# Substitutions in a helical minibinder against a MarR-type protein

The surface covered by the binder was mostly helical: a long stretch of leucines and other nonpolar side chains, bordered by charged residues and loops. It belonged to an HTH MarR-type domain-containing protein from Actinomycetota, and the sequence used may represent only one domain.

Target sequence: MMPPPNALDDGQYARLLAVRVGVRRFLRWSEERAAEVGLTATQHQLLLAIRGHDDSRGPTIGELADYLCTRHHSTVQLIDRVEQLGLVARNRGEGKDRRVVRLKLTSAGKGKLALLSATHLEELRRLAPLINALVESAAVLETP

Starting binder, 64 residues: MREFLREQLERLQSEIKRLKRWMRARRERNPNPDGDERLRVGEELLQDMQELAEIIAMVLQAQQ

Binder helix 1 ran along the target from about Leu121 to Glu142, while helix 2 passed from target Leu8 across Arg20 and Phe26 to Leu48. All structures and outcomes described here were predicted by computation, not measured. Each mutant was made from the running best, initially the starting binder, and compared with it.

## M1I, L45P, L52F and A62L

Bearing M1I, L45P, L52F and A62L, the binder was predicted to bind less strongly. It could not be placed reliably on the target, so its new contacts were unknown. Binder Leu45 had rested against target Leu16, Ser137 and Leu141, and binder Leu52 against target Phe26 and Ile131. Proline lacks the backbone hydrogen bond donor that a helix needs, making L45P a plausible cause, although it was not tested alone.

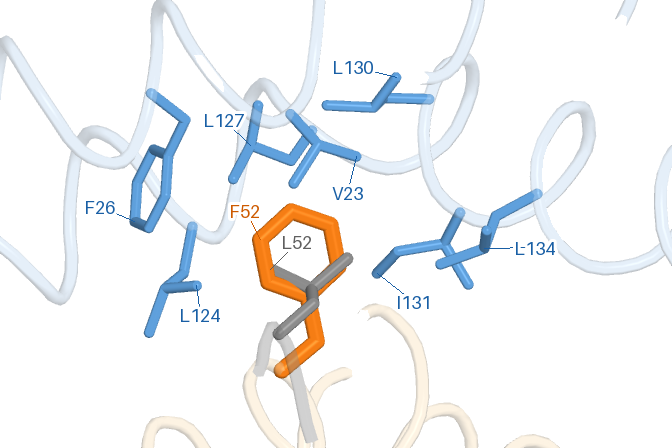
The L52F site, with the old side chain in gray, the new one in orange and target residues, including Phe26 and Ile131, in blue. Throughout, dashed lines are the polar contacts of just the one model drawn; the description keeps to bonds found in a majority of the models.

## R11K, D34A, M49F and Q63M

The mutant with R11K, D34A, M49F and Q63M was modelled as about as good a binder as the running best. Binder Phe49 kept methionine's contact with target Leu134 and added Ala138, while binder Met63 settled against target Leu121. The hydrogen bond to target Asn132 passed from binder position 11 to Gln8, and binder Glu37 lost target Tyr13. Gains and losses may have cancelled, and the starting binder was retained.

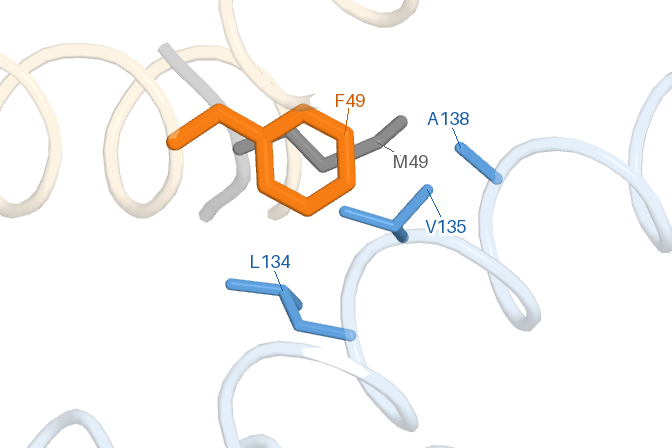
M49F beside target Leu134, Val135 and Ala138.

## V59Q

The V59Q change seemed to help predicted binding greatly. In binder helix 2, valine had touched target Leu121 and Leu124. The longer glutamine kept Leu124, reached target Leu48 and His120, and formed a hydrogen bond with target Ser117. This partly polar site probably suited a side chain able both to pack and to hydrogen bond. The mutant became the running best.

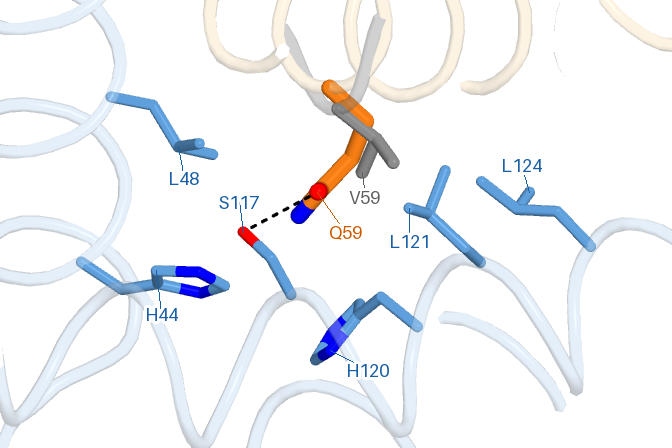
V59Q among target Leu48, Ser117, His120, Leu121 and Leu124.

## L12M, E15R, R18T and D48N

The bottom line on L12M, E15R, R18T and D48N was essentially unaffected predicted binding. Binder Arg15 replaced a like-charge pairing with a salt bridge to target Glu142. However, binder Asn48 lacked aspartate's salt bridge to target Arg20, and binder Met12 lost leucine's contact with target Leu134. These effects may have offset one another, and none of the substitutions was kept.

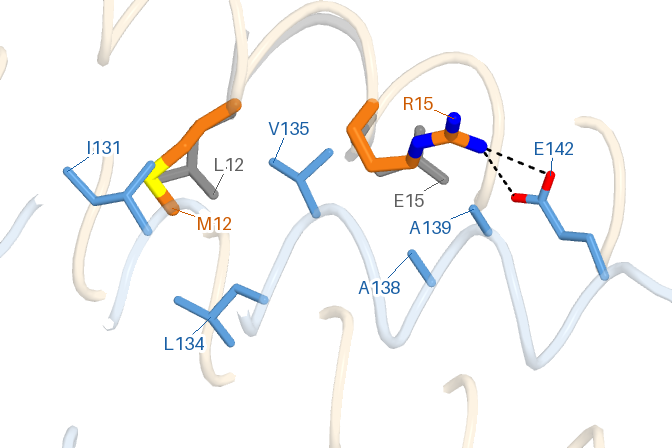
E15R and L12M with target Ile131, Leu134, Val135 and Glu142.

## F4V, R38F, I56W and Q64V

With F4V, R38F, I56W and Q64V, the binder was predicted to bind far less strongly. Binder Arg38 had hydrogen bonded to the backbone of target Asn6, Leu141 and Thr143; phenylalanine packed in the same region but could not supply those bonds. Binder Val4 lost phenylalanine's contacts with target Arg125 and Ala128, and binder position 64 lost its hydrogen bond to target Arg51. Wider packing by binder Trp56 evidently did not compensate, though no single substitution could be blamed.

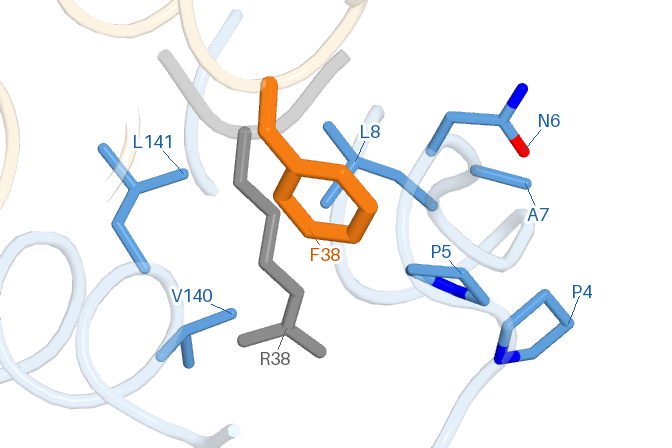
R38F near target Pro5, Asn6, Leu8 and Leu141.

## E54I

The E54I mutant was a worse predicted binder than the running best. Binder Glu54, in helix 2, had only grazed target Tyr67, and isoleucine found no lasting partner. Elsewhere, binder Glu37 lost its packing against target Tyr13. These small differences did not clearly explain the result.

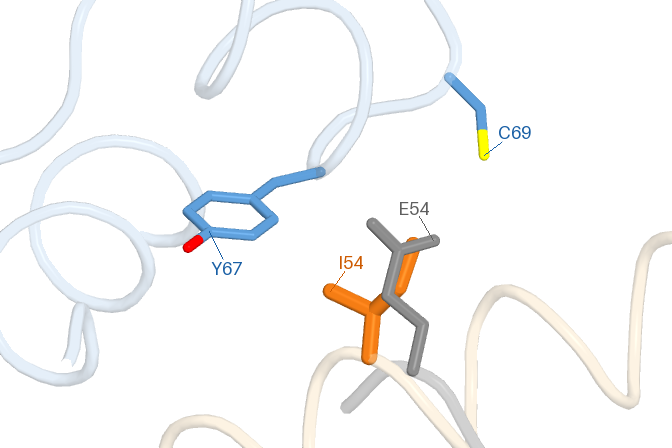
E54I with target Tyr67 and Cys69.

## R11I, E15K, M58A and Q59V

Together, R11I, E15K, M58A and Q59V seemed to hurt predicted binding severely. Returning binder position 59 to valine removed the hydrogen bond to target Ser117 and that position's packing against target Leu48 and His120. Given the effect of V59Q alone, this reversal probably explained much of the decline. Binder Ile11 also gave up the hydrogen bond to target Asn132, and binder Ala58 covered less surface than methionine, although binder Lys15 gained a salt bridge with target Glu142.

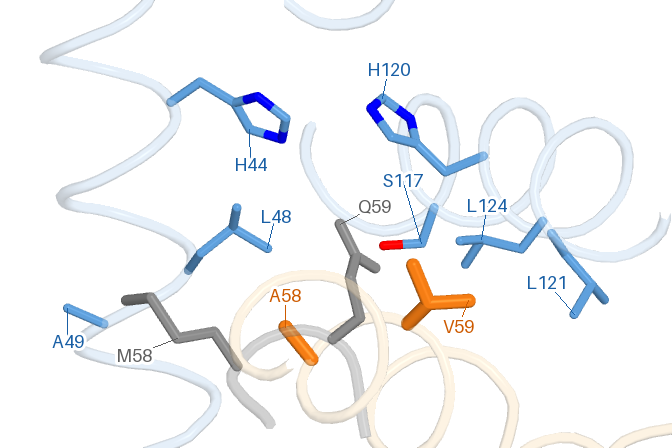
Q59V and M58A with target Leu48, Ala49, Ser117 and His120.

## R11I, E15R, D48M and Q59T

For R11I, E15R, D48M and Q59T, the net result was little change in predicted binding. Binder Thr59 touched target Leu121 and Leu124, as valine had, with no hydrogen bond to target Ser117. Compensation may have come from binder Arg15, which paired with target Glu142, or binder Met48, which traded a salt bridge for packing against target Val19, Arg20, Val23 and Leu134. Alternatively, polar threonine may have suited the site better than valine. The running best kept Gln59.

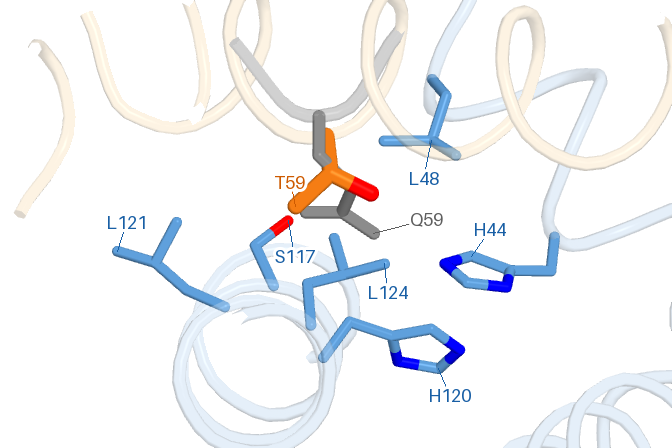
Q59T among target Ser117, His120, Leu121 and Leu124.

## Q61R

Bearing the Q61R substitution, the binder was expected to bind with about the same strength. Near the end of binder helix 2, Gln61 had hydrogen bonded to target Asp54 and the backbone of target Gly52. Arginine retained only the packing against Gly52, suggesting that these peripheral bonds contributed little.

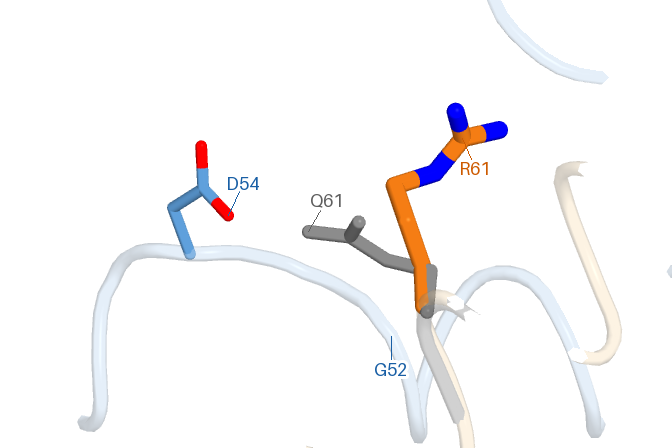
Q61R beside target Gly52 and Asp54.

## E15L, I55F, A57R and M58A

The mutant combining E15L, I55F, A57R and M58A was a better predicted binder than the running best. Where binder Ile55 had touched only target Phe26, the phenylalanine ring also reached Leu27, Ser30, His120 and Leu124, spanning two target helices. Binder Leu15 removed a negative charge near target Glu142 and lay against target Leu134 and Val135.

Binder Arg57 made no persistent contact, and binder Ala58 surrendered most of methionine's packing. The gain therefore plausibly came from position 55, position 15 or both, but neither was isolated. All four substitutions were carried forward with V59Q.

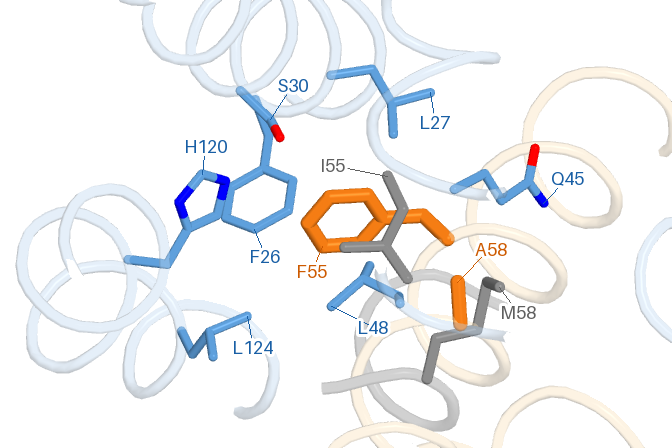
I55F and M58A with target Phe26, Leu27, Ser30, Leu48, His120 and Leu124.

## E44D

The E44D change seemed to do little to predicted binding. Although shorter by one methylene group, aspartate in binder helix 2 preserved both the packing and the salt bridge with target Arg20. Either acid apparently served, and Glu44 stayed.

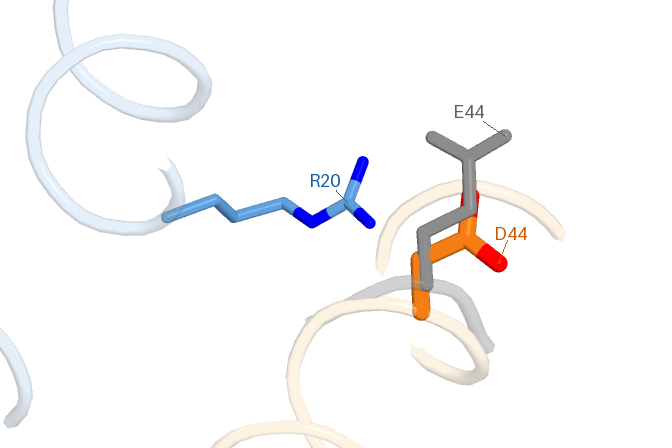
E44D beside target Arg20.

## D48Y

The verdict on D48Y was poorer predicted binding. In the running best, Asp48 of helix 2 formed salt bridges with target Arg20 and Arg24. Tyrosine hydrogen bonded to Arg20 and packed against it and target Val23, but carried no charge. Since neutral asparagine and methionine had been tolerated in earlier combinations, charge loss may not have been the whole explanation; the bulky ring may also have fitted poorly.

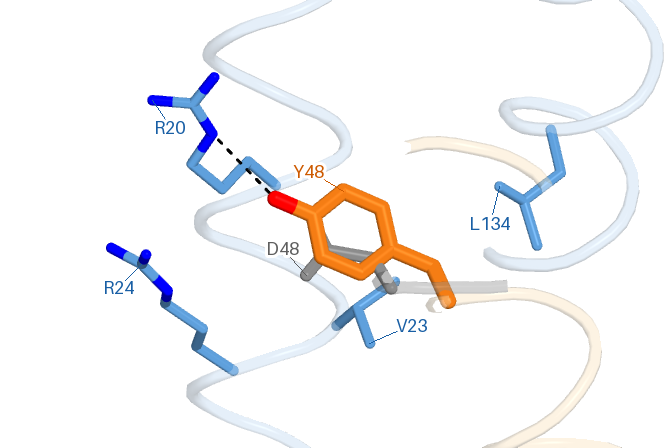
D48Y among target Arg20, Val23, Arg24 and Leu134.

## W22Y

Carrying W22Y, the binder was computed to bind with roughly unchanged strength. Like tryptophan, tyrosine in binder helix 1 lay against target Leu141 and Glu142, and it added a hydrogen bond to the Leu141 backbone. Binder Arg38 meanwhile lost its bond to target Thr143. Either aromatic ring seemed adequate, and Trp22 was retained.

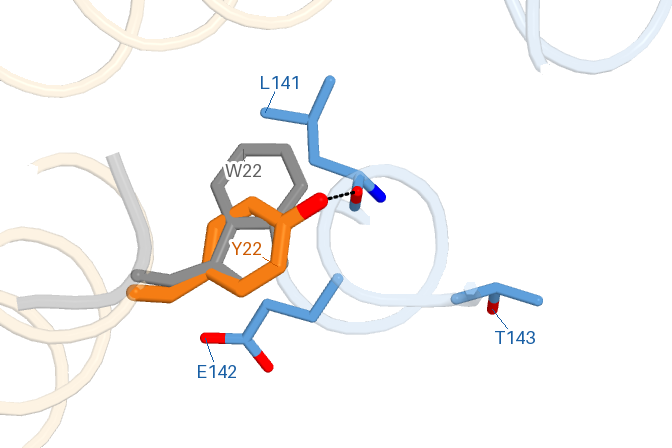
W22Y with target Leu141, Glu142 and Thr143.

## Q64H

Against this target, the Q64H mutant was predicted to be about as good as the running best. The binder's terminal glutamine had only brushed target Gly52 and Asp54, whereas histidine rested on Gly52. Chain ends are often mobile, which may explain why the added contact made little difference. The substitution was not kept.

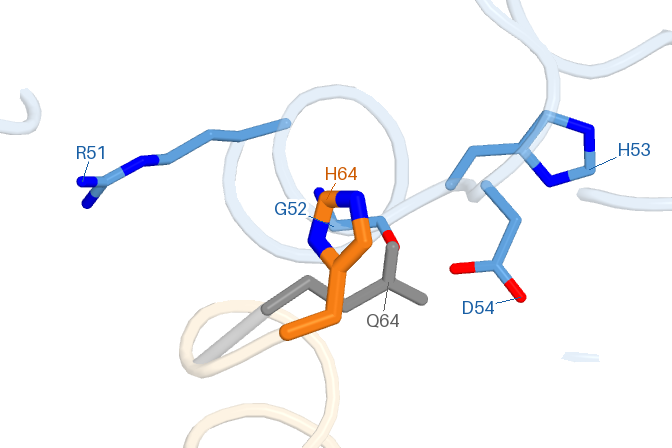
Q64H near target Arg51, Gly52, His53 and Asp54.

## L19V

The L19V change appeared to leave predicted binding where it was. Leu19 in binder helix 1 had made only glancing contact with target Leu141 and Glu142, and valine was similarly marginal beside target Ala138 and Glu142. There was probably little to lose, and the running best stood.

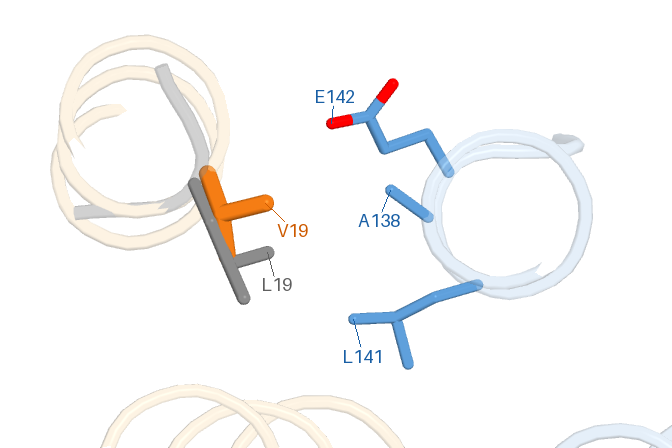
L19V with target Ala138, Leu141 and Glu142.

## M1D, V41W, L52W and Q61L

The bottom line on M1D, V41W, L52W and Q61L was much poorer predicted binding. Binder Met1 had packed against target Leu121, Leu124 and Arg125, whereas aspartate scarcely reached Arg125. Binder Trp41 added target Tyr13, and binder Trp52 extended beyond target Phe26 and Leu130 to Leu124, Leu127, Ile131 and Leu134. Binder position 61 remained peripheral. Lost nonpolar packing at position 1 or crowding by the tryptophans could have been responsible, but their effects could not be separated.

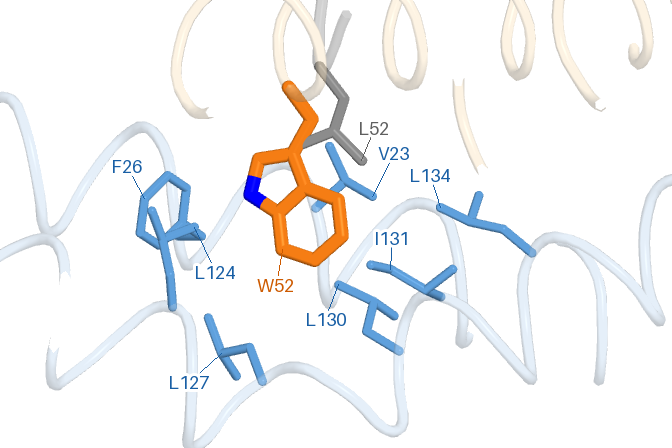
L52W among target Phe26, Leu124, Leu127, Leu130, Ile131 and Leu134.

## The design with E15L, I55F, A57R, M58A and V59Q

The best design overall carried these five substitutions. It had a confidently modelled interface and was predicted to bind far better than the starting binder.

Final sequence: MREFLREQLERLQSLIKRLKRWMRARRERNPNPDGDERLRVGEELLQDMQELAEFIRAQLQAQQ

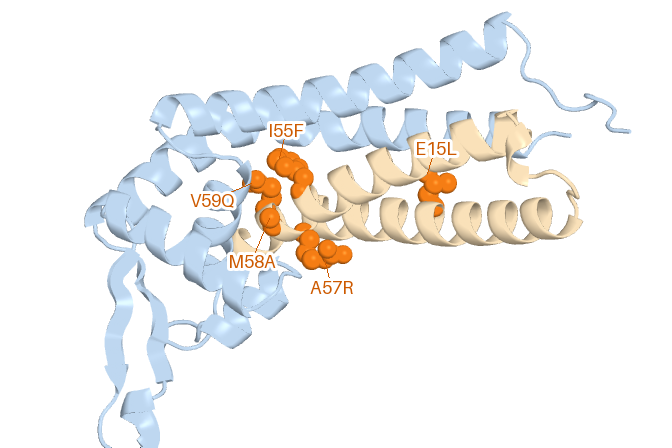
The whole final complex, with the target in pale blue, the binder in pale orange and side chains that differ from the start as orange spheres.

The predictions favored a nonpolar binding face with well-placed polar groups. The clearest preference was for glutamine over valine at binder position 59. It reached target Ser117 when introduced, although it was not among the steady contacts of the final model. Aromatic Phe55 and aliphatic Leu15 were favored as part of a group, joining a binder face that included Met1, Phe4, Val41, Leu45, Met49, Leu52 and Ile56. Around it, the favored binder kept Arg38 for hydrogen bonds to the target backbone, an acid at position 44 and aspartate at 48 facing the target's arginines, and an aromatic ring at 22.

The predictions disfavored tyrosine at binder position 48 and isoleucine at 54, each tested alone. Less certainly, because these came in combinations, they argued against proline within helix 2, aspartate at 1, valine at 4, phenylalanine at 38, and large aromatic residues at 41, 52 and 56.